The site on this DUF6275 family protein from Micrococcaceae poses a mixed chemical problem. An exposed strand edge offers backbone hydrogen bonds, while the adjoining sheet face presents aromatic and aliphatic side chains bordered by charges. The starting design, a 94-residue minibinder, meets the edge with a strand and the face with a helix.

Target sequence: MSEQDADQFLRKAKDAVITVEYPHHQFIPNELYVVWFCKALGNWKALVSTDVWDGAYWEVTYNGAKQEAYVDTYKKLSNVCIPDRT

Starting binder: GSSELSKKLHITPNDEENKLTIKIIREDNGGEEDEDDIYMEMSLKKVKKHPDALKKMVRQIKFVLSVAGKSRDEILAFLRKHFPDIAEELEEEQ

This is the structural model for those sequences.
């Protein structure tokens, strides 16, 4: 695998995350990192995360045959405190 | 015949970055890349920060090794060797 092809995909993966989170989170590329990535059977996949948002990560899949990317978003939707009754 | 090159599994650790690379490539192509080659890279430090990411990584490793023709027992041996902390979880998940 060429280093240019991997770098291009990983940049696209981070850009896809920036796109799906805008405008609620305005990430810049260096706030995002790749936890792991894989190229197999004409498809690329990366798991992207951030230290800015605890527990958040995105699965980005690029389908080479269709030339399209899919982003699966995993994050906490809510955190609500329910205290004991007094 | 012999025009089909056999693919081999290559596992390359990078201790400096605590990374592991898995490649399924042709052995004798002189560094020539093939579109059918399989390549995976993971950061062992960063994957520990994300327990769900670790589980998804393990599924991807199982897929990659299965495509390389490894048996269930060979895949478990690989995971026990490189990721001993999750070997018990693998036996439970079945």
């Amino acid at each position: 695998m060429s280093e240019q092809d991997a770098d291009q995909f990983l940049r696209k993966a981070k850009d896809a995350v920036i796109t799906v989170e805008y405008p609620h989170h305005q990430f810049i590329p260096n706030e995002l990192y790749v936890v792991w990535f894989c190229k197999a059977l004409g498809n690329w996949k990366a798991l992207v995360s951030t230290d800015v948002w605890d527990g958040a990560y995105w699965e980005v899949t690029y389908n080479g045959a269709k030339q399209e990317a899919y982003v699966d978003t995993y994050k906490k939707l809510s955190n609500v405190c329910i205290p004991d009754r007094t | 015949g012999s025009s089909e090159l056999s693919k081999k599994l290559h596992i390359t650790p990078n201790d400096e970055e605590n990374k592991l690379t898995i490649k399924i490539i042709r052995e004798d192509n002189g560094g020539e890349e093939d579109e059918d080659d399989i390549y995976m890279e993971m950061s062992l430090k960063k994957v520990k920060k994300h327990p769900d990411a670790l589980k998804k990584m393990v599924r991807q490793i199982k897929f990659v090794l299965s495509v390389a023709g490894k048996s269930r027992d060979e895949i478990l041996a690989f995971l026990r060797k490189h990721f001993p902390d999750i070997a018990e979880e693998l036996e439970e998940e079945q």

All structures and outcomes here come from computation, not measurement. Each mutant is compared with the parent sequence, the best design so far, and substitutions always refer to the binder.

The first mutant is E33D+S43P+A53L. Binder loop residue E33 touches target M1 and S2, strand residue S43 pairs with the backbone of target V35, and helical A53 hydrogen-bonds to target W36 while resting on L47. This variant is predicted to bind far worse, and no reliable pose emerges. Proline lacks the amide hydrogen used in strand pairing and leucine may crowd the sheet, but neither is tested alone.

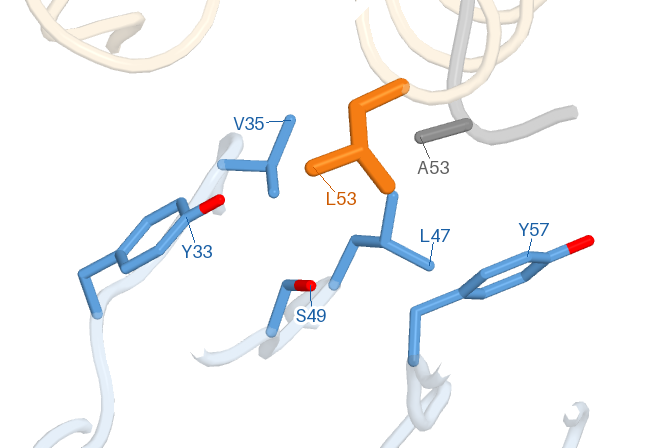
A53L near target V35, L47 and Y57, with the old side chain gray, the new one orange and target residues blue. Each close-up shows one of several predicted models, with close polar atoms joined by dashes; a bond that most other predictions lack is treated as absent in the text.

M40W+E41S+D52M changes strand residues lying against target W36 and C38 (M40) and F37 (E41), plus a helix residue on target Y57. The predicted effect on binding is strongly negative. Tryptophan keeps the same partners, serine retains only backbone pairing, and methionine grazes target Y57. Binder I38 and Q60 lose target A40 and C38 respectively, suggesting that the bulky indole displaces its neighbours.

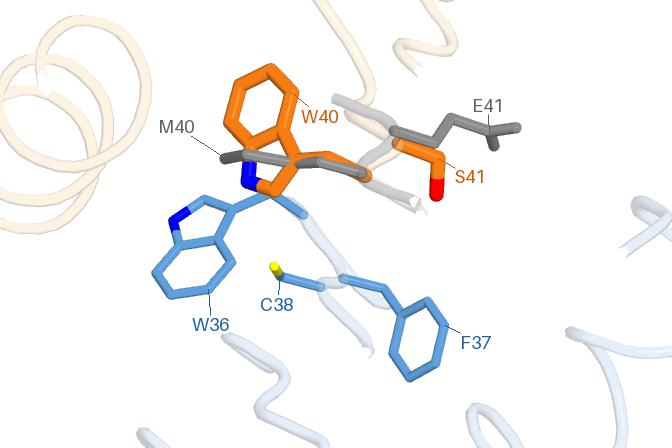
M40W+E41S beside target W36, F37 and C38.

In M42F+K49R, the original strand methionine touches target W36 and the helical lysine forms a salt bridge with target D51. The mutant is expected to bind less tightly than the parent sequence. Both contacts survive, but binder K56 leaves target L47. A rigid phenyl ring may fit poorly here, though the contacts give no clear cause.

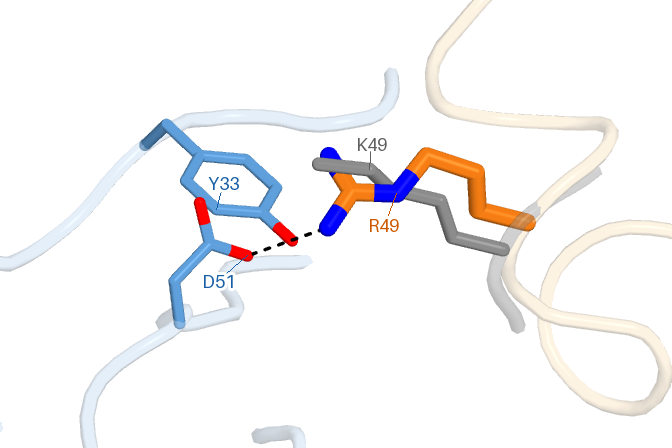
K49R with target Y33 and D51.

E35P+S43D replaces a loop glutamate that grazes target K39 and the serine paired with target V35. After these substitutions, the binder is predicted to bind tighter, and both enter the parent sequence. The contacts at these positions are unchanged and do not explain the gain. Proline may stiffen the loop, while aspartate preserves the strand's amide hydrogen.

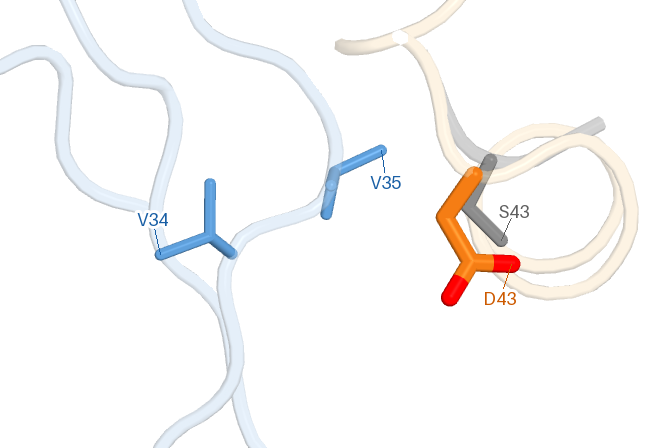
S43D beside target V34 and V35.

D37Q+E41D+F63L alters a loop residue brushing target K39, the strand residue on target F37 and a helical ring against target L41. This variant binds worse in the prediction. Glutamine reaches target M1 and aspartate holds target F37, but leucine finds no lasting partner, and binder K56 loses a salt bridge to target E59. Lost aromatic packing is a plausible cause.

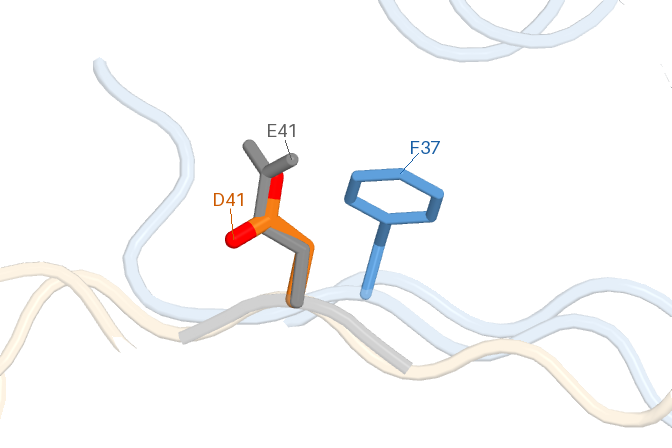
E41D against target F37.

K46R+V47A+D52E involves three helical positions: K46 touches target Y33, V35 and D51, V47 touches target V35, and D52 touches target Y57. The computed effect is roughly neutral, so the parent sequence stays. Arginine keeps only target Y33, alanine scarcely reaches target V35, and glutamate remains on target Y57. This patch appears to tolerate lighter packing.

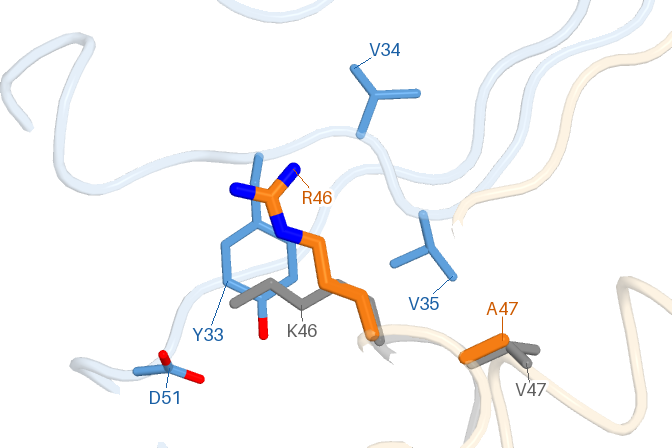
K46R+V47A near target Y33, V35 and D51.

I38V+Y39W+E41D runs along the binder strand, where the old side chains meet target A40, M1 and F37 respectively. The mutant is expected to bind about as tightly as the parent sequence and is not kept. Backbone pairing persists, and tryptophan spreads over target S2, E3, A6, F37 and W44. The broader contact may add little, or the shorter neighbours may offset it.

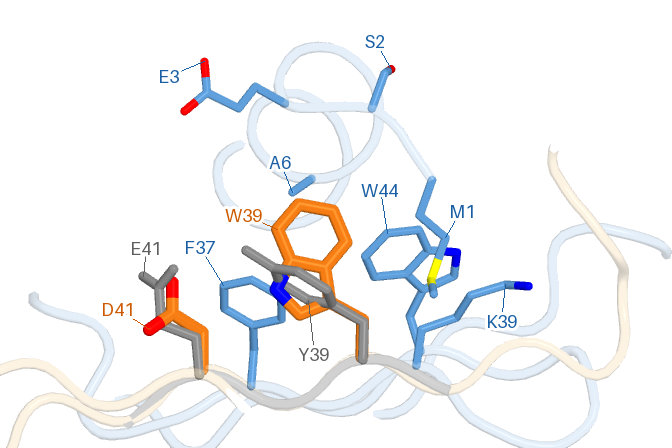
Y39W+E41D with target M1, A6, F37, K39 and W44.

Q60E+F83L changes a helical glutamine on target W36 and C38 and a loop residue with no persistent target contact. Afterwards, the binder is predicted to bind much as before, and neither substitution is retained. Glutamate keeps the packing and pairs with target K45, while binder E33 pairs with target K39. The cost of desolvating these charges may cancel their attraction.

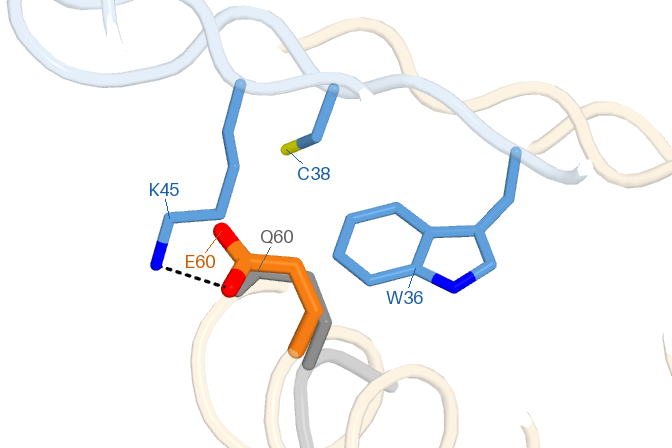
Q60E among target W36, C38 and K45.

In E33V+K56E, the original glutamate hydrogen-bonds to target M1, and the helical lysine lies across target L47, Y57 and Y74 while pairing with target E59. This variant is modelled as binding about the same and is set aside. Valine still touches target M1. The new glutamate meets target W36 and bridges to target K45, which may compensate for sitting near the like charge of target E59.

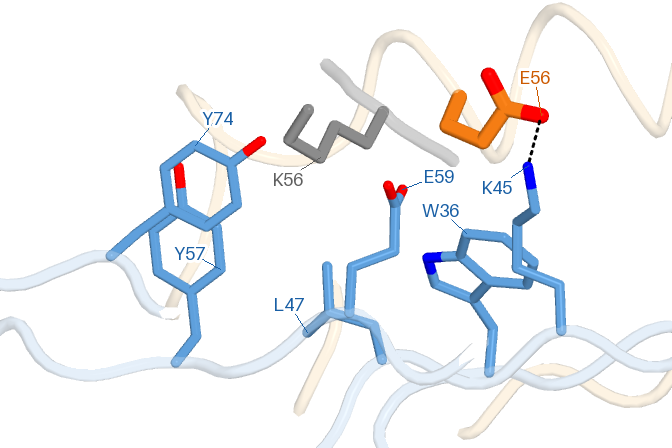
K56E with target W36, K45, L47, Y57, E59 and Y74.

E41L+D52V replaces the acids resting on target F37 and Y57. The predicted effect is neutral, leaving the parent sequence unchanged. Leucine loses side-chain packing on target F37 but keeps the backbone bond, and valine stays on target Y57. Neither carboxylate seems essential.

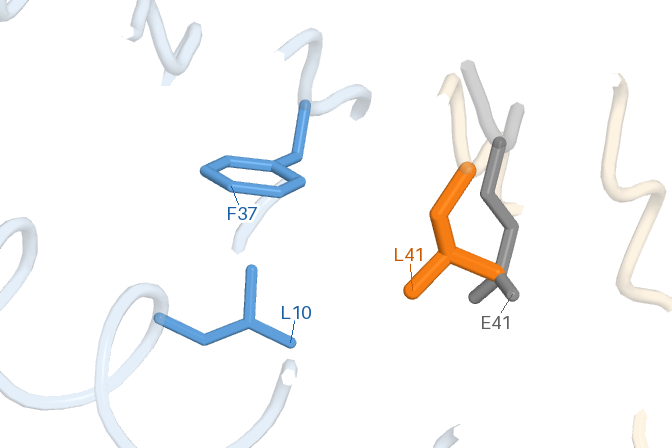
E41L near target L10 and F37.

V47E+E74D changes the valine on target V35 and a helix residue without stable target contact. The mutant is expected to bind less tightly than the parent sequence. Glutamate only skims target V35, and aspartate gains no partner. Alanine gave up the same packing in a neutral mutant, so charge beside a hydrophobic residue is the likelier problem.

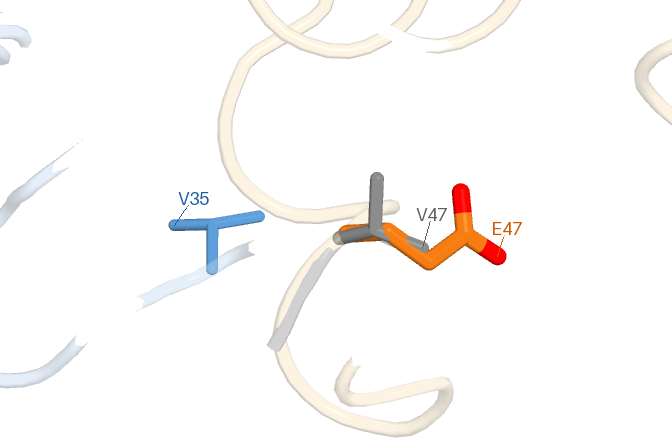
V47E beside target V35.

I38Q+E41K replaces strand side chains that lie on target A40 and F37. After this change, the binder is predicted to bind more loosely. Both packing contacts disappear, as does that of binder Q60 with target W36, although lysine keeps the backbone bond and pairs with target E3. Since position 41 shed its packing harmlessly in the leucine mutant, the missing isoleucine may matter more.

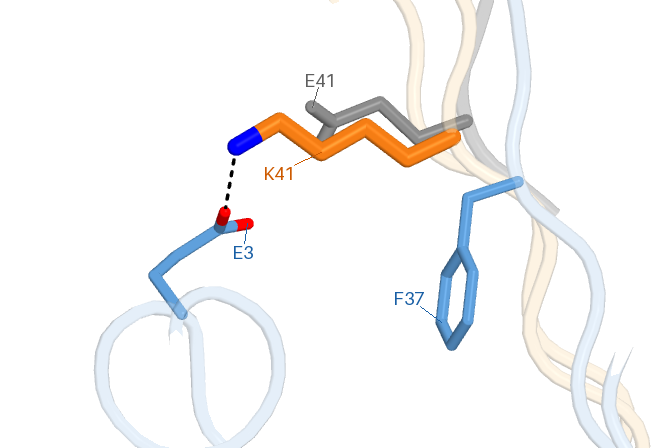
E41K with target E3 and F37.

A53W+K56M+Q60W remodels the helix face, where A53 meets target W36 and L47, K56 bridges to target E59, and Q60 covers target W36 and C38. This variant binds far worse in the model. Binder W60 reaches target K45, A46 and L47, but binder W53 has no stable contact, M56 cannot form the salt bridge, and M57 leaves target W36. The large rings probably unseat the helix.

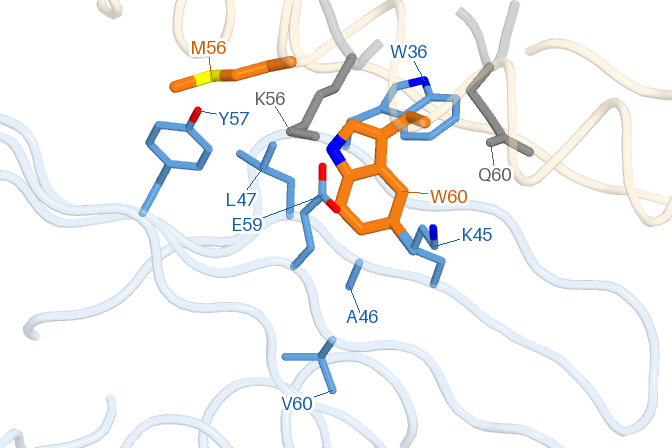
K56M+Q60W over target W36, K45, L47, Y57 and E59.

P35E+H50F+K56I reverts the proline near target K39, replaces a loop histidine hydrogen-bonded to target Y33 and S49, and changes the lysine on target L47, Y57, E59 and Y74. The computed effect is strongly negative. Glutamate gains a backbone bond to target L41, phenylalanine touches target V35 and S49 without hydrogen bonds, and isoleucine contacts only target W36. Lost polar anchors and a looser loop could both contribute.

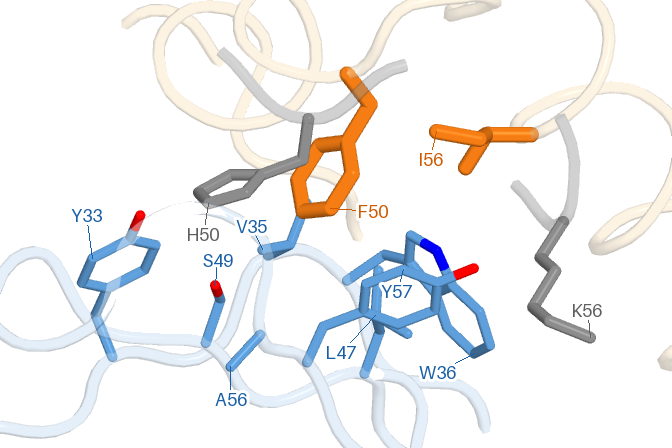
H50F+K56I near target Y33, V35, W36, S49 and Y57.

D37E+D52L changes aspartates that brush target K39 and rest on target Y57. The mutant is expected to bind about as tightly as the parent sequence and is not carried forward. Glutamate hydrogen-bonds to the backbone of target M1, and leucine stays on target Y57. A bond to a possibly mobile chain end may be worth little.

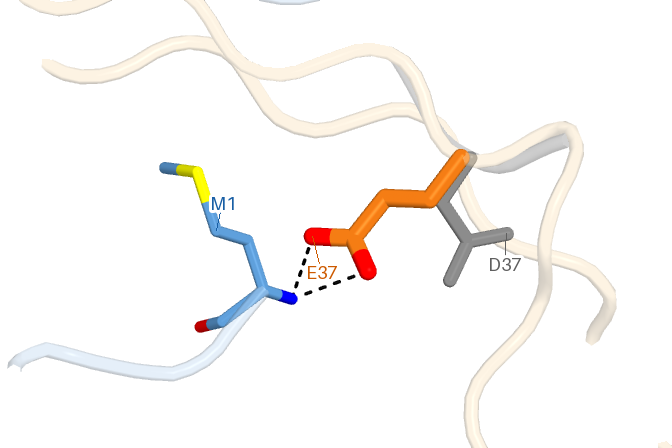
D37E beside target M1.

E41Q+Q60D alters the residue on target F37 and the one on target W36 and C38. With these substitutions, the binder is predicted to bind more loosely. Glutamine preserves the contacts at position 41. Aspartate bonds to target W36 and K45 but no longer reaches target C38. Glutamate was tolerated at position 60, so shorter reach seems a better explanation than charge.

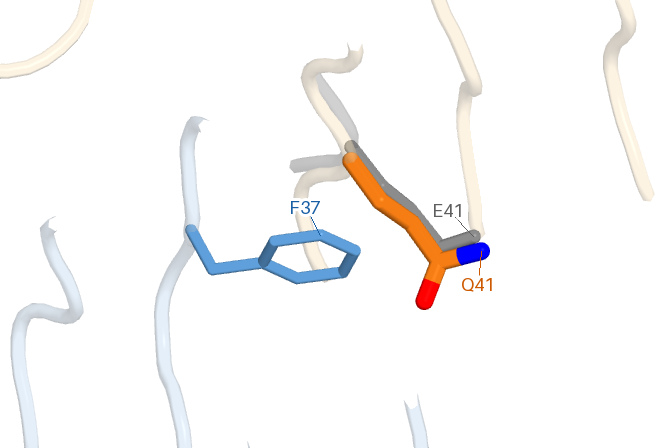
E41Q against target F37.

M42I+K46R+A53G changes the methionine on target W36, the lysine on target Y33, V35 and D51, and the alanine on target W36 and L47. This variant is predicted to bind better and becomes the parent sequence. Isoleucine and glycine keep target W36, and arginine keeps target Y33. Binder H50 gains packing and binder D52 a hydrogen bond with target Y57, while H50 loses its bond to target Y33 and binder K49 its bridge to target D51. Glycine may let the helix settle closer, but no substitution is isolated.

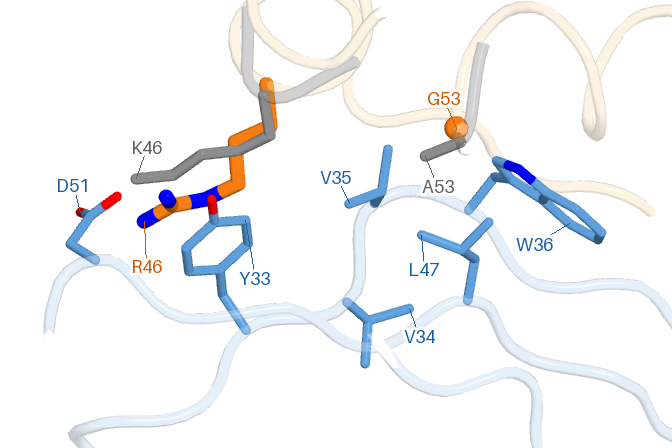
K46R+A53G with target Y33, V35, W36, L47 and D51.

The best design overall carries E35P+M42I+S43D+K46R+A53G: GSSELSKKLHITPNDEENKLTIKIIREDNGGEEDPDDIYMEIDLKRVKKHPDGLKKMVRQIKFVLSVAGKSRDEILAFLRKHFPDIAEELEEEQ

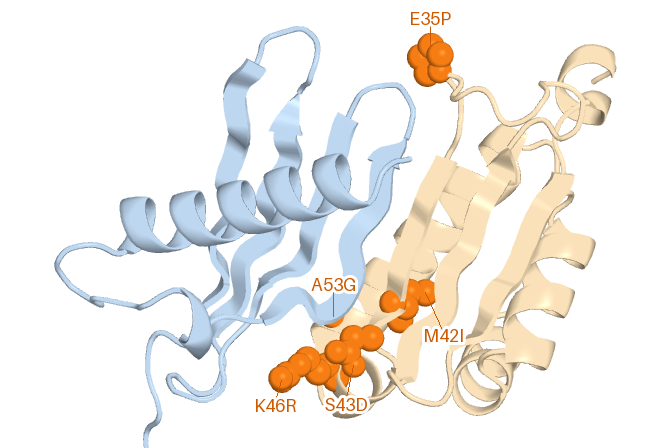
The final complex, with the target pale blue, the binder pale orange and side chains that differ from the start as orange spheres.

The predictions favor a binder strand whose positions 39, 41 and 43 pair with the backbone of target K39, F37 and V35. Between them, moderately sized hydrophobic side chains at binder positions 38, 40 and 42 cover target A40, C38 and W36. On the binder helix, they favor a tiny residue at 53, methionine at 57, glutamine or glutamate at 60, and phenylalanine at 63 against target L41. Histidine at binder position 50 supplies a hydrogen bond to target S49, and a long charged side chain at 56 can pair with target E59 or K45. Binder position 52 accepts varied chemistry, and proline suits the loop at 35.

Because substitutions come in groups, the cautions are inferences. The predictions disfavor proline within the paired strand, bulk at binder positions 40, 42 and 53, a polar residue at 38, negative charge at 47, shorter side chains at 60 and 63, and purely hydrophobic replacements at 50 and 56.